# Mutating a minibinder against a bacterial PD(D/E)XK endonuclease domain

The target was a bacterial PD(D/E)XK endonuclease domain-containing protein, and the sequence used may represent a single domain of it. The binding site lay mainly across beta strands and their adjoining loops, with a few helical residues contributing.

Target sequence: MKPSHDPSRIGDLAEHYAITWLWDLGYHVFKNCGCTGPIDIVALDPEGNATFIDVKSYKDGRLSAKTPIQKELNVQYVHYNSNTRKCRFVRHRK

Starting minibinder, 67 residues: QLSPAELSLSRIVDENAPYYDGFDEEFRDRILARLFAQAANGGAGNFSSAAALDAEDLEFLRRRRRQ

Structure prediction before any mutation:
């Protein structure tokens, strides 16, 4: 299996792209190094506001349902597009 | 007694602390107080909490990040 086609590898890759993208935007980034918990990334903006982030790489921006704890914490999704290698915040009101 | 959210946040902060020069226990506690307050406030990021990080805290993170 080539590394770029392994589903686990794609998820890890998405997180690393998200981290560098957030750094370019001026965030301080705390990455969840484990495989557990509702949050992949804690990002602090220049004013000190935290955003709790879960990184998604599903095609067409389709998202799995948020867990109850993710809903409670207002976890934001960042989507990594593996075709373009670009990240964006997903609008969560729809 | 830490909630599941607070345990996750504590682990995340502790795992990242070695990447910052001078990230001591007092600074760790201030970061976590801010994050715990946000978690308790329904995840809202911008609120007038007494646990807010100030400009010196933010400059520390910027200045002390590992190369």
């Amino acid at each position: 299996m080539k590394p770029s086609h392994d589903p686990s590898r794609i998820g890890d890759l998405a997180e690393h792209y998200a981290i560098t993208w957030l750094w370019d935007l001026g965030y301080h980034v705390f990455k969840n190094c484990g495989c557990t918990g509702p949050i992949d990334i804690v990002a602090l903006d220049p004013e000190g506001n935290a955003t709790f982030i879960d990184v998604k790489s599903y095609k067409d921006g389709r998202l799995s349902a948020k867990t109850p704890i993710q809903k409670e914490l207002n976890v934001q999704y960042v989507h990594y597009n593996s075709n373009t290698r670009k990240c964006r915040f997903v609008r969560h009101r729809k | 007694q830490l909630s599941p959210a607070e345990l996750s946040l504590s682990r995340i902060v502790d795992e990242n602390a070695p990447y910052y020069d001078g990230f001591d226990e007092e600074f760790r506690d201030r970061i976590l107080a801010r994050l715990f307050a946000q978690a308790a406030n329904g995840g809202a990021g911008n609120f007038s909490s007494a646990a807010a990080l100030d400009a010196e805290d933010l400059e520390f993170l910027r200045r002390r990040r590992r190369q």

All structures and outcomes here were computed by modelling and comparing interfaces, and none was measured. Each variant was made from, and judged against, the best design so far, called the baseline. Mutations always refer to the binder, and target residues are marked as such.

## 1. R34D and L61S

The takeaway for R34D with L61S was that predicted binding deteriorated sharply. In the baseline, L61 in helix 4 rested against target H28 and F30, while R34 in helix 2 only grazed target G48, N49 and A50. The variant could not be placed reliably. Serine probably left those rings poorly covered, although the charge reversal may also have mattered.

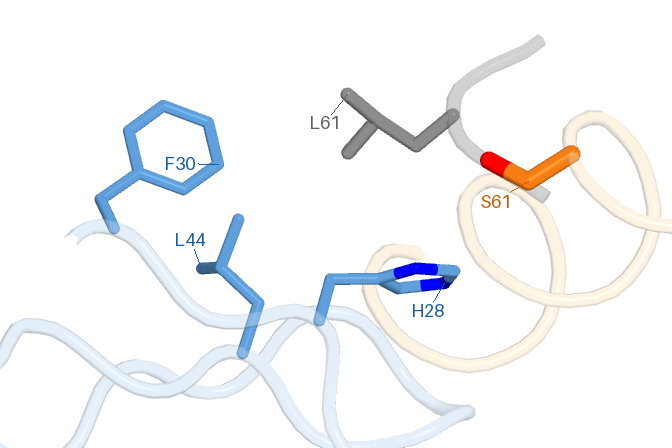
L61S overlaid on the baseline pose near target H28, F30 and L44, with the old side chain gray, the new one orange and target residues blue. In every panel, a dashed line is a polar contact in that particular model; the text follows the consensus of the predictions, so the two can differ.

## 2. A5W, N16F, Q38F and L61S

In this model, A5W, N16F, Q38F and L61S appeared to leave the binder far worse at binding, with no dependable pose. A5 had touched target L73, while N16 and Q38 had hydrogen-bonded to the backbone of target K31 and A50, respectively. Phenylalanine side chains cannot make those bonds, but the bulky tryptophan and the recurring L61S were suspects too.

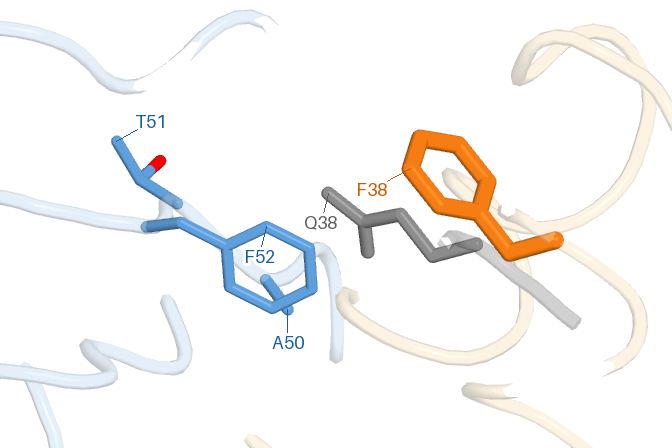
Q38F overlaid on the baseline pose beside target A50, T51 and F52.

## 3. V13L and F23I

After V13L and F23I, the binder showed a loss in predicted affinity. Leucine at position 13 in helix 1 still met target F30, but isoleucine at loop position 23 lacked the phenylalanine's glancing contact with it. Binder L61 also lost target F30, while gaining a backbone hydrogen bond to target H28. Thinner packing around that phenyl ring may explain the decline.

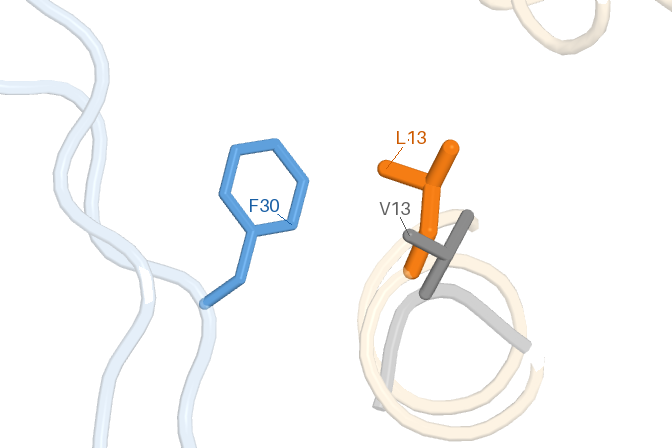
V13L beside target F30.

## 4. I12A and E15K

I12A with E15K: a much worse binder by prediction, without a settled pose. In helix 1, I12 had nestled among target F30, N32, I39 and V42, and E15 had lain against target C33 and hydrogen-bonded to its backbone. Alanine would plausibly leave a cavity, and lysine cannot replace glutamate as a hydrogen-bond acceptor.

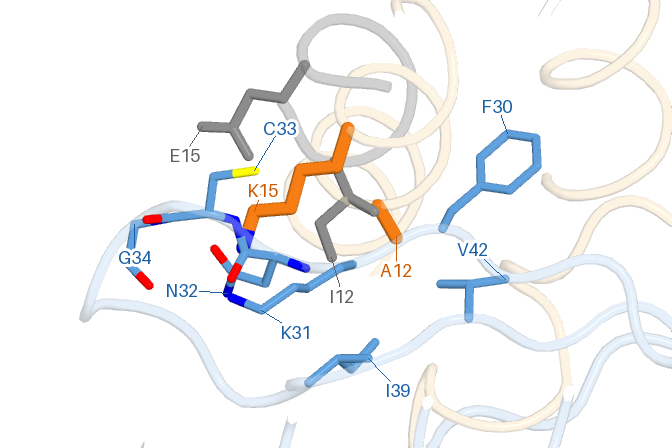
I12A and E15K overlaid on the baseline pose near target F30, N32, C33, I39 and V42.

## 5. Y20N and R62K

Y20N with R62K was likely a setback for modelled binding. Loop residue Y20 had leaned on target F30, whereas asparagine merely brushed target H28. Position 62 in helix 4 traded a faint contact with target H28 for packing against target P46. Binder L61 again lost target F30, suggesting that coverage of this ring mattered.

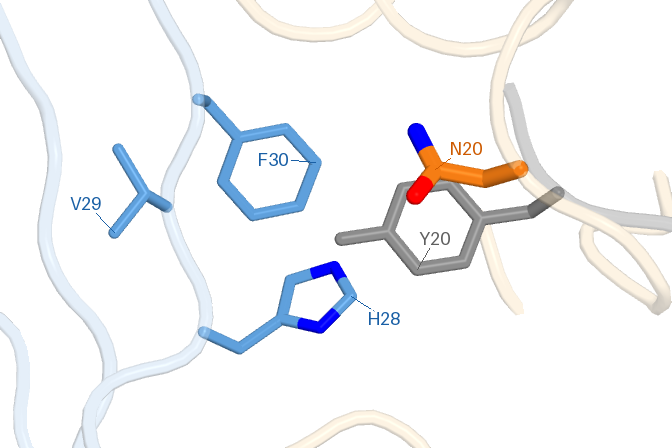
Y20N near target H28, V29 and F30.

## 6. L9M and R11S

For L9M with R11S, the takeaway was a steep fall in predicted binding, and no trustworthy pose emerged. In helix 1, L9 had sat against target I39 and F52, and R11 had hydrogen-bonded to target T36. Flexible methionine may have fitted less well, or serine may have been too short to reach. The starting design remained the baseline.

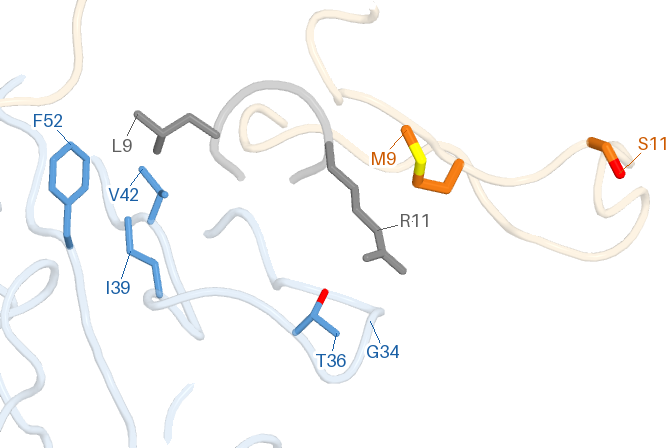
R11S and L9M overlaid on the baseline pose near target T36, I39, V42 and F52.

## 7. L35F and Q38V

In this model, L35F and Q38V appeared to leave the binder better at binding. In helix 2, L35 had contacted target V42, and phenylalanine extended that reach to target F30, L44 and A50. Valine at position 38 kept target F52 but gave up glutamine's packing and backbone hydrogen bond with target A50. Elsewhere, binder A39 gained target F52, and Y20 left target F30 to pack against and hydrogen-bond with target H28.

Fuller coverage of the hydrophobic strand surface probably outweighed the lost bond, though neither mutation was tested alone. Both entered the baseline.

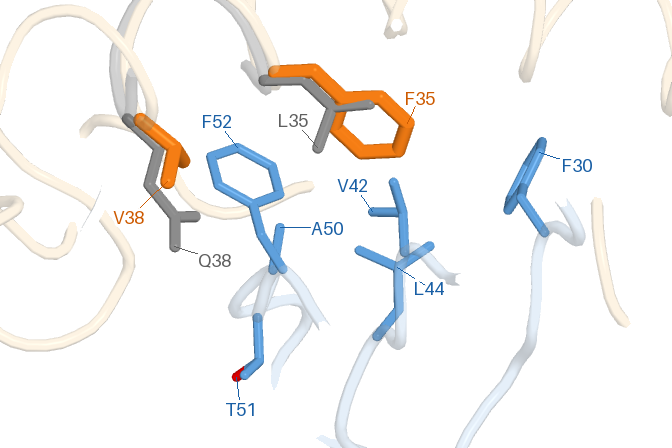
L35F and Q38V against target F30, V42, L44, A50 and F52.

## 8. G42Y, A44F, L53S and R65I

After G42Y, A44F, L53S and R65I, all in loops, predicted affinity fell far below the new baseline, and the placement became uncertain. L53 had touched target L44 and shared a backbone hydrogen bond with target G48. A44 had met target T51, while G42 and R65 made only marginal contacts. Losing the leucine's packing or crowding a loop with aromatic rings could each have hurt.

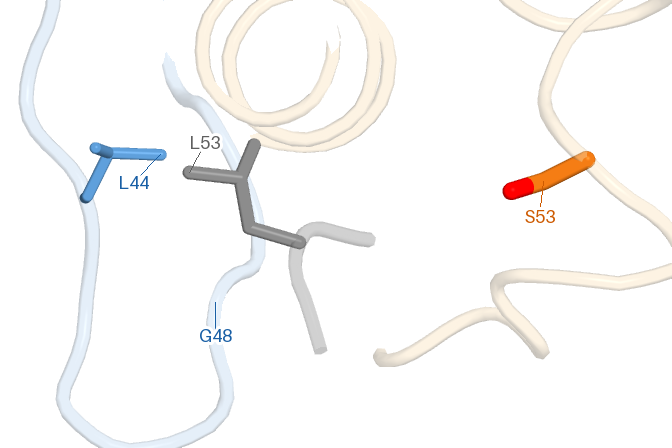
L53S overlaid on the baseline pose beside target L44 and G48.

## 9. R11E and A52D

R11E with A52D: a far weaker predicted binder, with no convincing pose. R11 had no persistent target contact in this baseline, but A52 in helix 3 sat against target G48 and N49. Aspartate may have been unwelcome on that loop, close to the acidic target E47, although the charge reversal at position 11 could not be excluded.

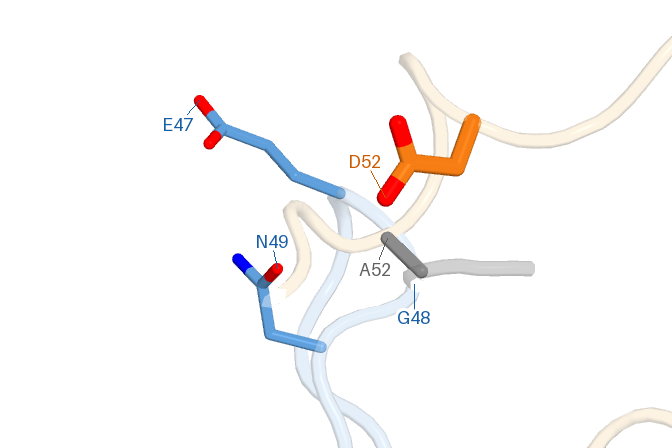
A52D overlaid on the baseline pose near target E47, G48 and N49.

## 10. N16R and A52E

The upshot of N16R with A52E was that computed binding deteriorated badly, leaving the pose unresolved. N16 in helix 1 had rested on target F30 while bonding to the backbone of target K31, a spacing that long arginine would probably struggle to match. Glutamate again put an acid where the small A52 had met the target loop.

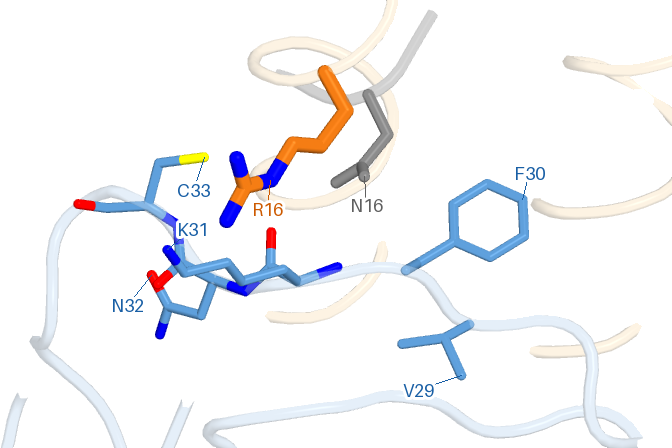
N16R overlaid on the baseline pose beside target V29 through C33.

## 11. Y20F and R62L

In this model, Y20F and R62L appeared to make binding much worse, and no reliable arrangement was found. Y20 had packed and hydrogen-bonded with target H28, which R62 only skimmed. Phenylalanine keeps the ring but lacks the hydroxyl, and leucine removes a charge. These modest contacts did not readily explain so large a drop.

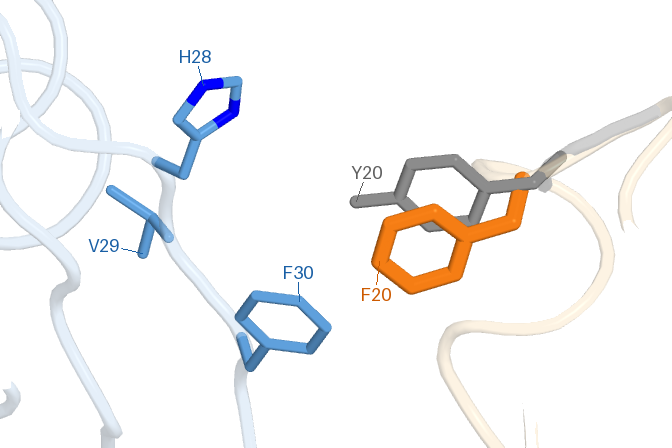
Y20F near target H28, V29 and F30.

## 12. V38M and L61Q

After V38M and L61Q, the binder showed a large loss in expected affinity and could not be docked with confidence. V38 had touched target F52, and L61 had covered target H28 and F30. A polar replacement for L61 once more accompanied a collapse, consistent with a need for hydrophobic packing there, though methionine might also have crowded target F52.

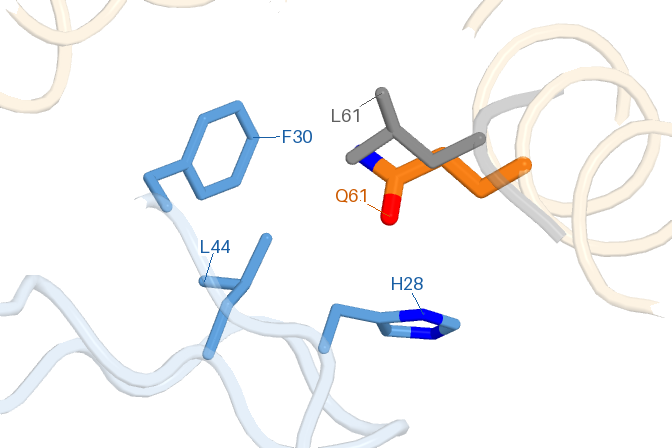
L61Q near target H28, F30 and L44.

## 13. I12W, E15F, N16M and Y20V

I12W, E15F, N16M and Y20V together: a much poorer binder in the prediction, with no clear pose. The variant removed the side chains that had hydrogen-bonded to target C33, K31 and H28, and put tryptophan into isoleucine's niche beside target F30. Extra hydrophobicity apparently could not substitute for shape and polar pairing.

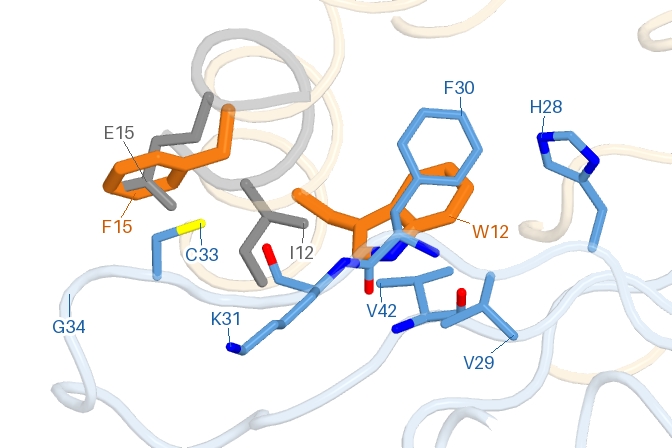
I12W and E15F overlaid on the baseline pose near target F30, K31, C33 and V42.

## 14. F47P and L53V

F47P with L53V was likely an improvement in predicted binding. Position 47 in helix 3 made no lasting target contact before or after, so any effect of proline was presumably indirect. Valine at loop position 53 preserved the contact with target L44 and the backbone hydrogen bond with target G48, and added packing against that glycine. The shorter hydrophobic side chain may have let the loops sit closer.

Binder R62 now rested on target H28, and R64 hydrogen-bonded to the backbone of target V29, while Y20 lost target H28 and A52 lost target N49. Both mutations were carried forward.

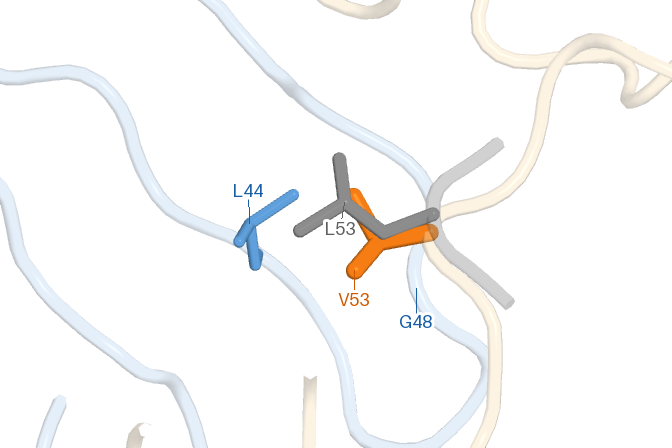
L53V beside target L44 and G48.

## 15. A5V and A52E

The takeaway for A5V with A52E was a severe decline in modelled binding. Valine in helix 1 kept target L73 and added target I69, but glutamate lost alanine's contact with target G48. Binder L9 and I12 also lost target I39, and V53 lost target L44. New contacts from I31 to target F30 and from R34 to the target G48 backbone did not compensate. Every variant with an acid at position 52 had fared badly, implicating that change without isolating it.

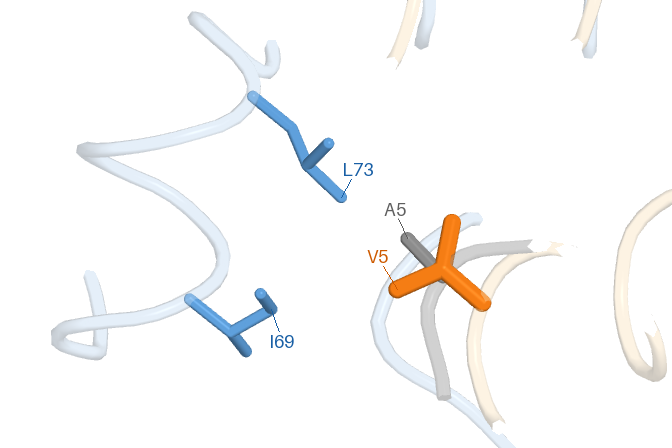
A5V beside target I69 and L73.

## 16. A5I, R34N, A44R and G45P

In this model, A5I, R34N, A44R and G45P appeared to leave the binder better at binding. Isoleucine kept the contact with target L73. Asparagine at position 34 hydrogen-bonded to the backbone of target G48, where arginine had made no stable contact. In the loop, R44 newly reached target N74, and P45 settled against target N49, which glycine had only brushed.

Binder I31 gained target F30, although L9 and I12 lost target I39, and I12 also lost target V42. The new bond and a stiffer loop may have helped, but the contributions could not be separated. All four mutations were kept.

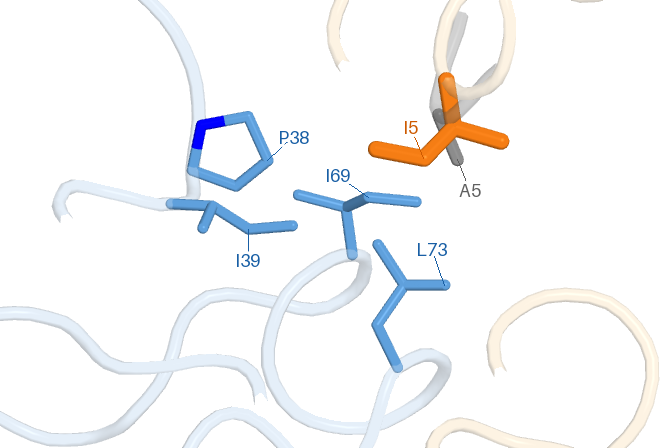
A5I near target P38, I39, I69 and L73.

## The final design and what the target wants

Variant 16 was the best overall, carrying A5I, R34N, L35F, Q38V, A44R, G45P, F47P and L53V. It was predicted to bind far better than the start, with a confidently modelled interface.

Final sequence: QLSPIELSLSRIVDENAPYYDGFDEEFRDRILANFFAVAANGGRPNPSSAAAVDAEDLEFLRRRRRQ

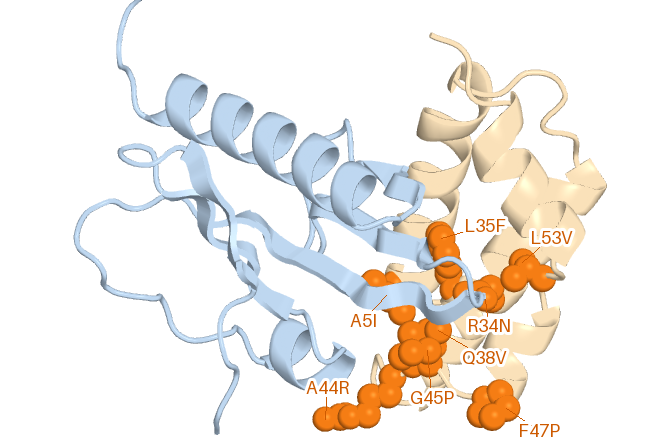
The final complex, with the target pale blue, the binder pale orange and side chains that differ from the start as orange spheres.

The predictions favored a hydrophobic cover over target F30, supplied by binder I12, F23, I31, F35 and L61, with the aromatic F35 also reaching target V42 and A50. Aliphatic L9, V38 and A39 covered target F52, while I5 met target L73 and L58 met target L44. Around this core, they favored polar side chains able to bond to exposed target backbone: binder E15 to target C33, N16 to target K31 and N34 to target G48. The best design also had a small residue at binder position 52, a compact hydrophobic one at 53, arginine at 44 and prolines at 45 and 47.

The predictions disfavored variants with polar residues at binder position 61, acids at 52, a much smaller or larger residue at 12, or replacements for E15 and N16. Because mutations always came in groups, each of these preferences remained an inference.